Student: What is the target?

Tutor: An SseB-like type III secretion system protein from Actinomycetes, possibly just one domain of it.

Student: And the site?

Tutor: It spans strand residues including V28, Y36, E91 and L92, the loops around S33 and H53 to T57, and the N-terminal region. Every structure and binding outcome here comes from prediction, not measurement.

Student: The target sequence is: MPVSEKVRAAARTFLDPDDEIRYIFPAVLSTSSRPYVLVVVSDKALKVLSTGHWSRTVPKTLEAEFPRQTRLGPVETHLGARFTLGGFSYELDEEYIAVVNAADLERGAGELPPDPLPDL

The starting binder, a nanobody numbered sequentially, is: QVQLVESGGGLVQAGGSLRLSCAASGYTSSILGMGWYRQAPGKERELVAGIYTGSGDTYYADSVKGRFTISRDNAKNTVYLQMNSLKPEDTAVYYCAAPPRFNIEEDYWGQGTQVTVSS

Predicted starting complex, target first:
């Protein structure tokens, strides 16, 4: 389901005034007391926002922030779609796998490819 | 795809007790927990108590702490709200709700059950 304009407006309040949302998608950390999160991919950062307890209309808390070049994927699909960020495993609806892939492809415009891995 | 059915409401004198039940059926793996909201006439619907399946964490509104207890029977996909020391202010329609895994904006909802506390 697309994230509503109401939720997007609330998410923007966690960004710097000169920052812009590029991608935003919901995810779940099912072992958390605040299991619903929004992952916000901005020009400057990746931000993980949560709602309060059971109150899920808009994000209320910035739980984590990472440099924009941080990789979200790969999304593992063996038992539902999952990705790891900051040592935590998040579940997402498979409709958002393409969003994760797009965000990763756009990481750090001008950033060099990962150095010298063996040509794999 | 998930149905929620409440039961246990009724009329009770102040100081009394009731136990509400909510049974979930259908694709219950699509929900992260179950809980109770209530709505009195002319008031906004408010969260009363909830329990998450994965973490087992519970939540209680301040107005019911110490009087209400939520519990879950995993085998039956059923949650219970034990309501003790009831007050006239607890009079409301009580709704079972279940948060879906990937929709942060809408829950599944039951039909509601009336609780009336007489003084």
């Amino acid at each position: 389901m697309p994230v509503s304009e109401k939720v997007r407006a609330a998410a923007r309040t966690f960004l710097d005034p000169d920052d812009e949302i590029r991608y935003i998608f919901p995810a779940v950390l099912s072992t958390s007391s605040r299991p619903y999160v929004l992952v916000v991919v901005s020009d400057k950062a990746l931000k993980v926002l949560s709602t309060g307890h059971w109150s899920r209309t808009v994000p209320k808390t910035l739980e984590a922030e990472f440099p924009r070049q941080t990789r979200l994927g790969p999304v593992e699909t063996h038992l539902g779609a999952r990705f790891t960020l900051g040592g935590f495993s998040y579940e997402l609806d498979e409709e958002y796998i393409a969003v994760v892939n797009a965000a990763d492809l756009e990481r750090g415009a001008g950033e060099l490819p990962p150095d010298p891995l063996p040509d794999l | 795809q998930v149905q929620l059915v409440e039961s246990g409401g009724g009329l009770v004198q102040a100081g009394g007790s009731l136990r509400l039940s909510c049974a979930a059926s259908g694709y219950t793996s699509s929900i992260l927990g179950m809980g109770w909201y209530r709505q009195a006439p002319g008031k906004e619907r408010e969260l009363v108590a909830g329990i998450y399946t994965g973490s087992g964490d519970t939540y209680y509104a301040d107005s019911v702490k110490g009087r209400f207890t939520i519990s879950r029977d995993n085998a039956k996909n059923t949650v219970y709200l034990q309501m003790n020391s009831l007050k006239p202010e607890d009079t409301a329609v009580y709704y079972c709700a279940a948060p879906p895994r990937f929709n942060i904006e809408e829950d599944y909802w039951g039909q509601g059950t009336q609780v009336t506390v007489s003084s």

What do the binder substitutions D57H, E105Y and D107Q do in round one?

Tutor: They are predicted to boost binding. H57 in CDR2 keeps the contact with target S33. In CDR3, Y105 retains a hydrogen bond to target S4's backbone and packs against target M1 and T57, while Q107 gives up a salt bridge to target R56. Added packing may compensate, though no substitution can be credited alone. This becomes the template, the best design so far.

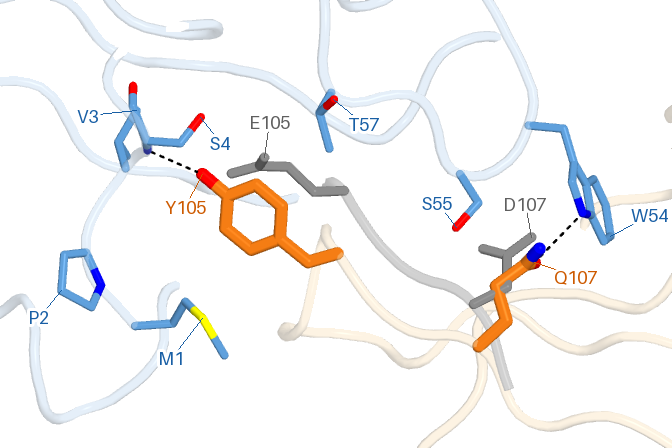
E105Y and D107Q near target S4, W54 and T57, with old side chains gray, new ones orange and target residues blue. In every panel, a dashed line is a polar contact in that particular model; the text counts only contacts that most of the models share.

Student: What about G54V with F102S?

Tutor: Predicted binding is greatly reduced, and no reliable pose emerges. G54 in CDR2 only grazed target S30, but F102 in CDR3 lay against target V28, E91, L92 and D93. Serine probably cannot cover that patch, though valine may also hurt. The template stays.

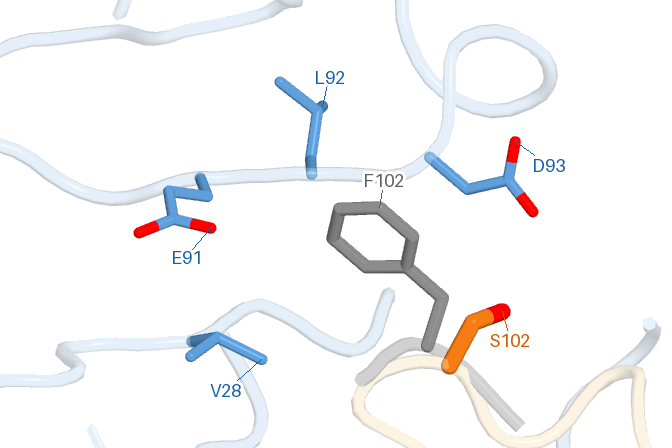
F102S overlaid on the template's pose, beside target V28, E91, L92 and D93.

Student: And L32V with G50K?

Tutor: The pair is predicted to diminish binding sharply, leaving the pose uncertain. L32 in CDR1 packed against target V28, P35 and Y36, and G50 in CDR2 brushed target W54. Valine may fall short, or lysine may crowd the tryptophan.

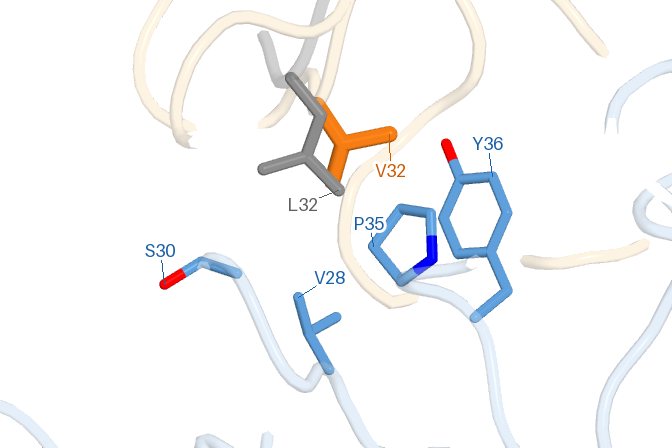
L32V beside target V28, S30, P35 and Y36.

Student: How does Y59V fare alone?

Tutor: Predicted binding is much reduced, with no dependable pose. Y59 in CDR2 rested on target H53, and a short, branched side chain probably cannot replace that ring contact.

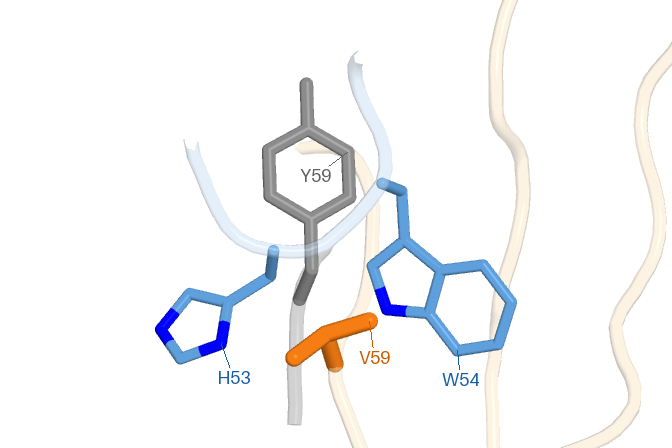
Y59V beside target H53 and W54.

Student: What about I51A, P100M and F102Y?

Tutor: Predicted binding is essentially unchanged, so the template stays. Position 51 in CDR2 still skims target W54, and M100 in CDR3 keeps the backbone hydrogen bond to target Y36, which needs no particular side chain. Y102 holds target L92 and D93 but loses V28 and E91. Another aromatic ring seems tolerable in this combination.

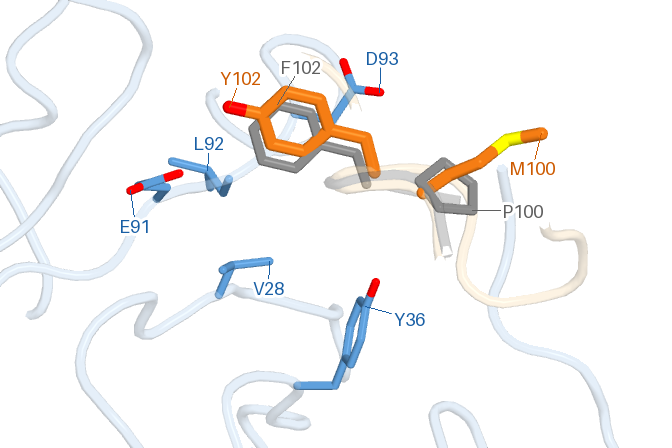
F102Y and P100M near target V28, Y36, L92 and D93.

Student: And G50A with Y59F?

Tutor: They are predicted to diminish binding and are dropped. F59 keeps target H53, and both new residues pack against target W54. The contacts do not explain the decline.

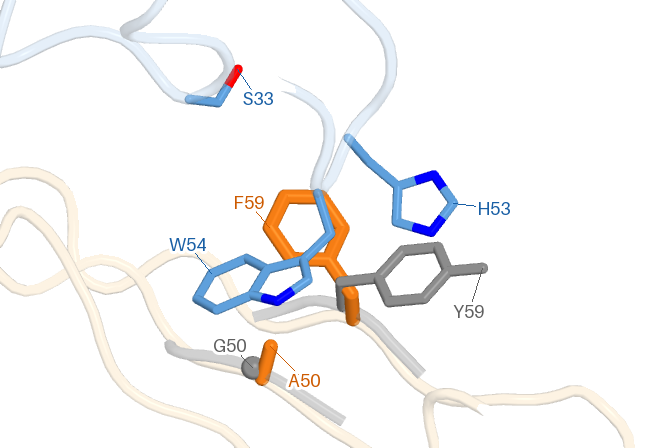
Y59F and G50A beside target S33, H53 and W54.

Student: What does P99K do?

Tutor: Predicted binding is improved. This CDR3 position still packs against target Y36 and W54, and now hydrogen-bonds to W54's backbone. Lysine's long chain and terminal amine plausibly suit both jobs. Binder L32 gains target S30 and binder Y59 bonds to target S33's backbone, though binder Y105 loses target M1 and S4. This is the new template.

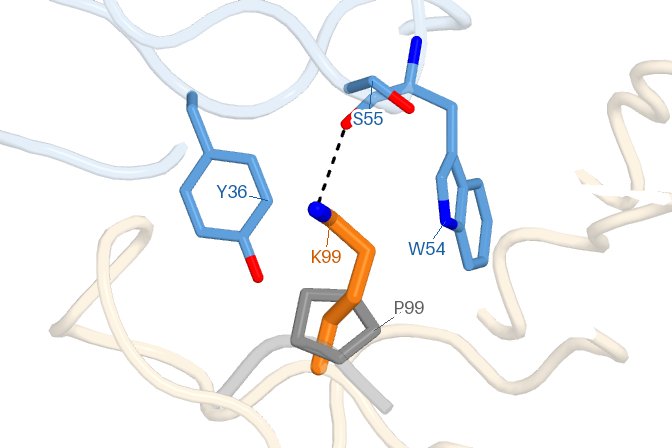
P99K beside target Y36, W54 and S55.

Student: What about L32W?

Tutor: It is predicted to diminish binding heavily, and no convincing pose remains. Leucine fitted among target V28, S30, P35 and Y36, where tryptophan is probably too bulky.

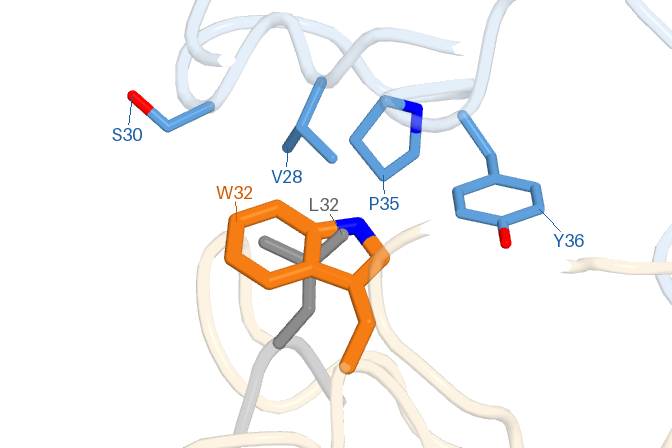
L32W beside target V28, S30, P35 and Y36.

Student: And G35D with I51L?

Tutor: Predicted binding is greatly improved, and both join the template. G35 in CDR1 and I51 only brushed target W54, and neither replacement touches the target consistently. Binder Y52 in CDR2 trades target W54 for S33 and H53, hydrogen-bonding to the histidine, while binder Y37 and Y59 lose hydrogen bonds. The benefit looks indirect, perhaps from repositioned loops.

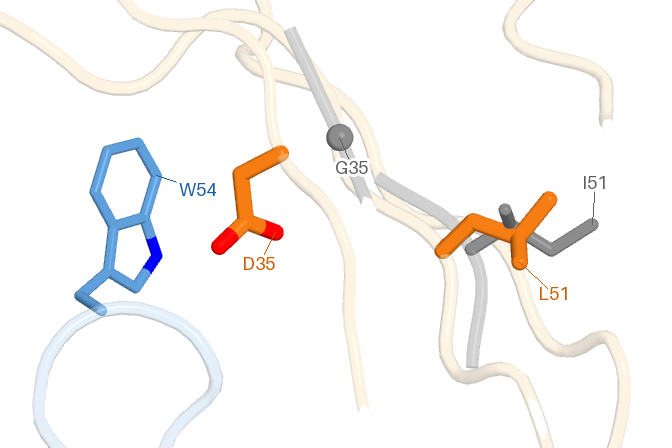
G35D and I51L near target W54.

Student: What happens with H57D and K99P?

Tutor: These reversions are predicted to diminish binding substantially. D57 still touches target S33. P99 keeps packing against target Y36 and R56 and bonds to Y36 through its backbone, but lysine's bond to target H53's backbone disappears. That fits lysine's earlier benefit, although D57 may contribute. The template stands.

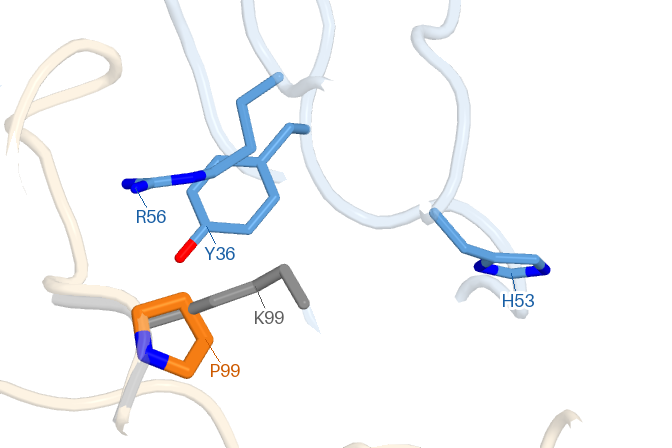
K99P beside target Y36, H53 and R56.

Student: What about F102D?

Tutor: Predicted binding is severely reduced, without a trustworthy pose. Aspartate removes the ring from target V28 and L92, and its charge could repel target E91 and D93.

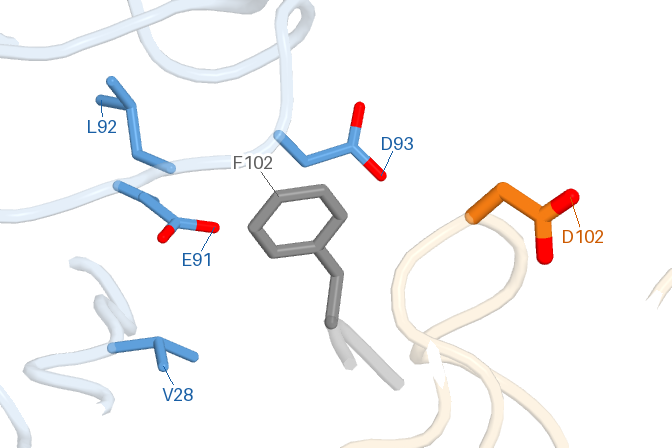
F102D overlaid on the template's pose, beside target V28, E91, L92 and D93.

Student: And F102N?

Tutor: It too is predicted to diminish binding greatly, with the pose unresolved. Asparagine is neutral, so repulsion cannot be the whole explanation. Losing the broad nonpolar surface is the likelier shared cause.

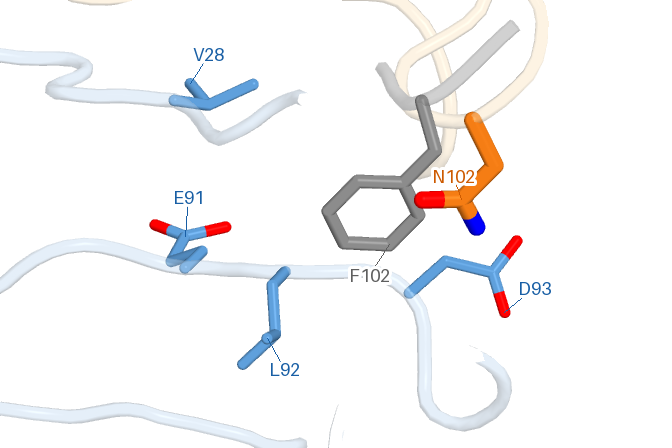
F102N overlaid on the template's pose, beside target V28, E91, L92 and D93.

Student: How do K99Y and F102L fare?

Tutor: Predicted binding is sharply reduced, and no credible pose forms. Tyrosine lacks the amine that suited target H53's backbone, and leucine lacks the flat ring that covered target V28 and L92. Either could be responsible.

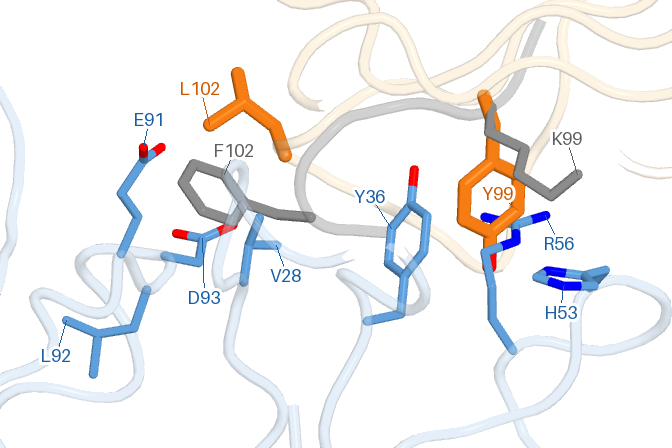
F102L and K99Y overlaid on the template's pose, near target V28, Y36, H53 and L92.

Student: What about P100A, Y105S and Q107E?

Tutor: Together they are predicted to diminish binding markedly, with no settled pose. P100 bonded to target Y36, Y105 packed against target S4, V7 and T57, and Q107 bonded to target R56. Lost tyrosine packing is a plausible cause, but is not isolated.

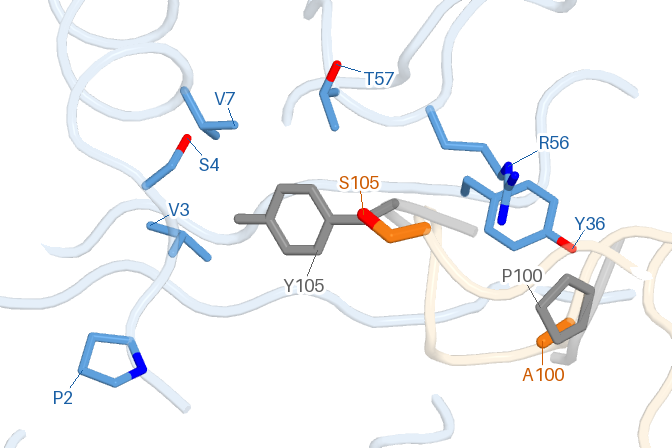
Y105S and P100A overlaid on the template's pose, near target S4, V7, Y36 and T57.

Student: And Y52L with K99Q?

Tutor: Predicted binding is much reduced. L52 keeps target S33 and P35 but loses Y36 and H53. Q99 hydrogen-bonds to target R56, yet also leaves Y36 and H53. Both hydrogen bonds to that histidine vanish, which may explain the decline.

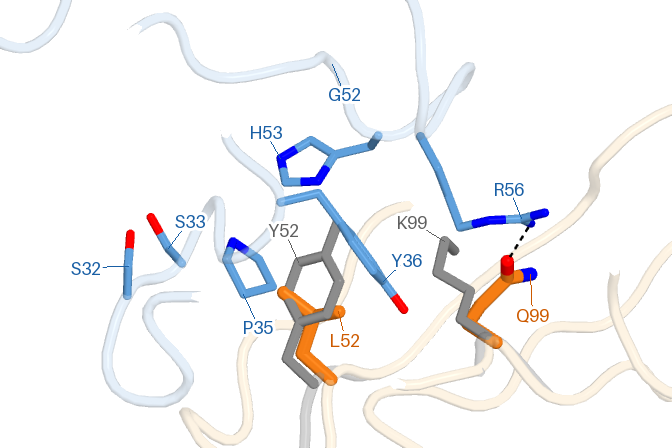
Y52L and K99Q near target S33, P35, Y36, H53 and R56.

Student: What do L32V, Y59L and Y105F do?

Tutor: They are predicted to diminish binding greatly. V32 loses target S30, while L59 touches target H53 and W54. F105, lacking a hydroxyl, drops the bond to target S4 and packs against target M1 and T57. Binder K99 also loses its bond to target H53, so the cause may be shared.

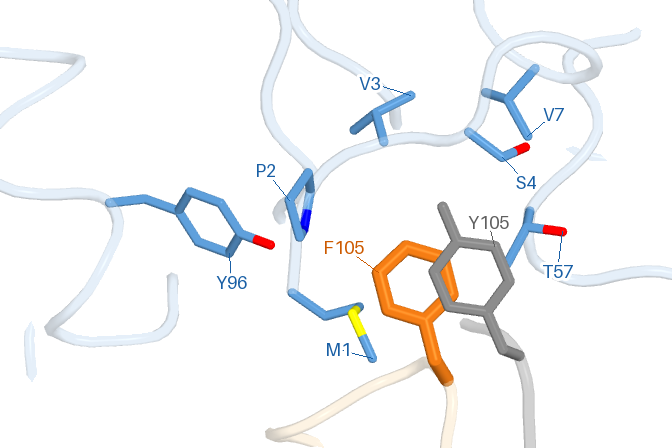
Y105F near target M1, S4, V7 and T57.

Student: Which design is best overall?

Tutor: The round-nine template, carrying G35D, I51L, D57H, P99K, E105Y and D107Q. Its predicted binding is greatly improved over the start, with a confidently modelled interface.

Its sequence is: QVQLVESGGGLVQAGGSLRLSCAASGYTSSILGMDWYRQAPGKERELVAGLYTGSGHTYYADSVKGRFTISRDNAKNTVYLQMNSLKPEDTAVYYCAAKPRFNIYEQYWGQGTQVTVSS

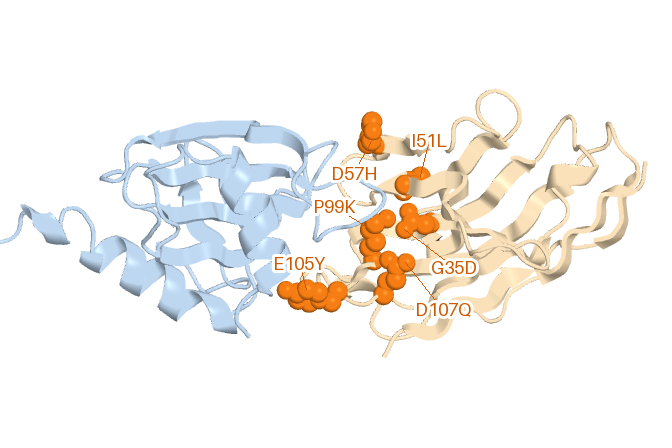
The final complex, with the target pale blue, the binder pale orange and side chains differing from the start as orange spheres.

Student: So what does this target want from a binder?

Tutor: The predictions favor an aromatic ring at binder position 102, over target V28 and L92, and leucine at 32, against target P35 and Y36. Around target H53, they favor tyrosines at 52 and 59 and a lysine at 99 that reaches the target backbone. They also favor D35 with L51, apparently as indirect support, and Y105 near target S4, though these only changed alongside other substitutions.

Avoid small polar residues at binder position 102, tryptophan at 32 and valine at 59, and be wary of replacing K99. Extra packing against target W54 does not by itself promise better predicted binding.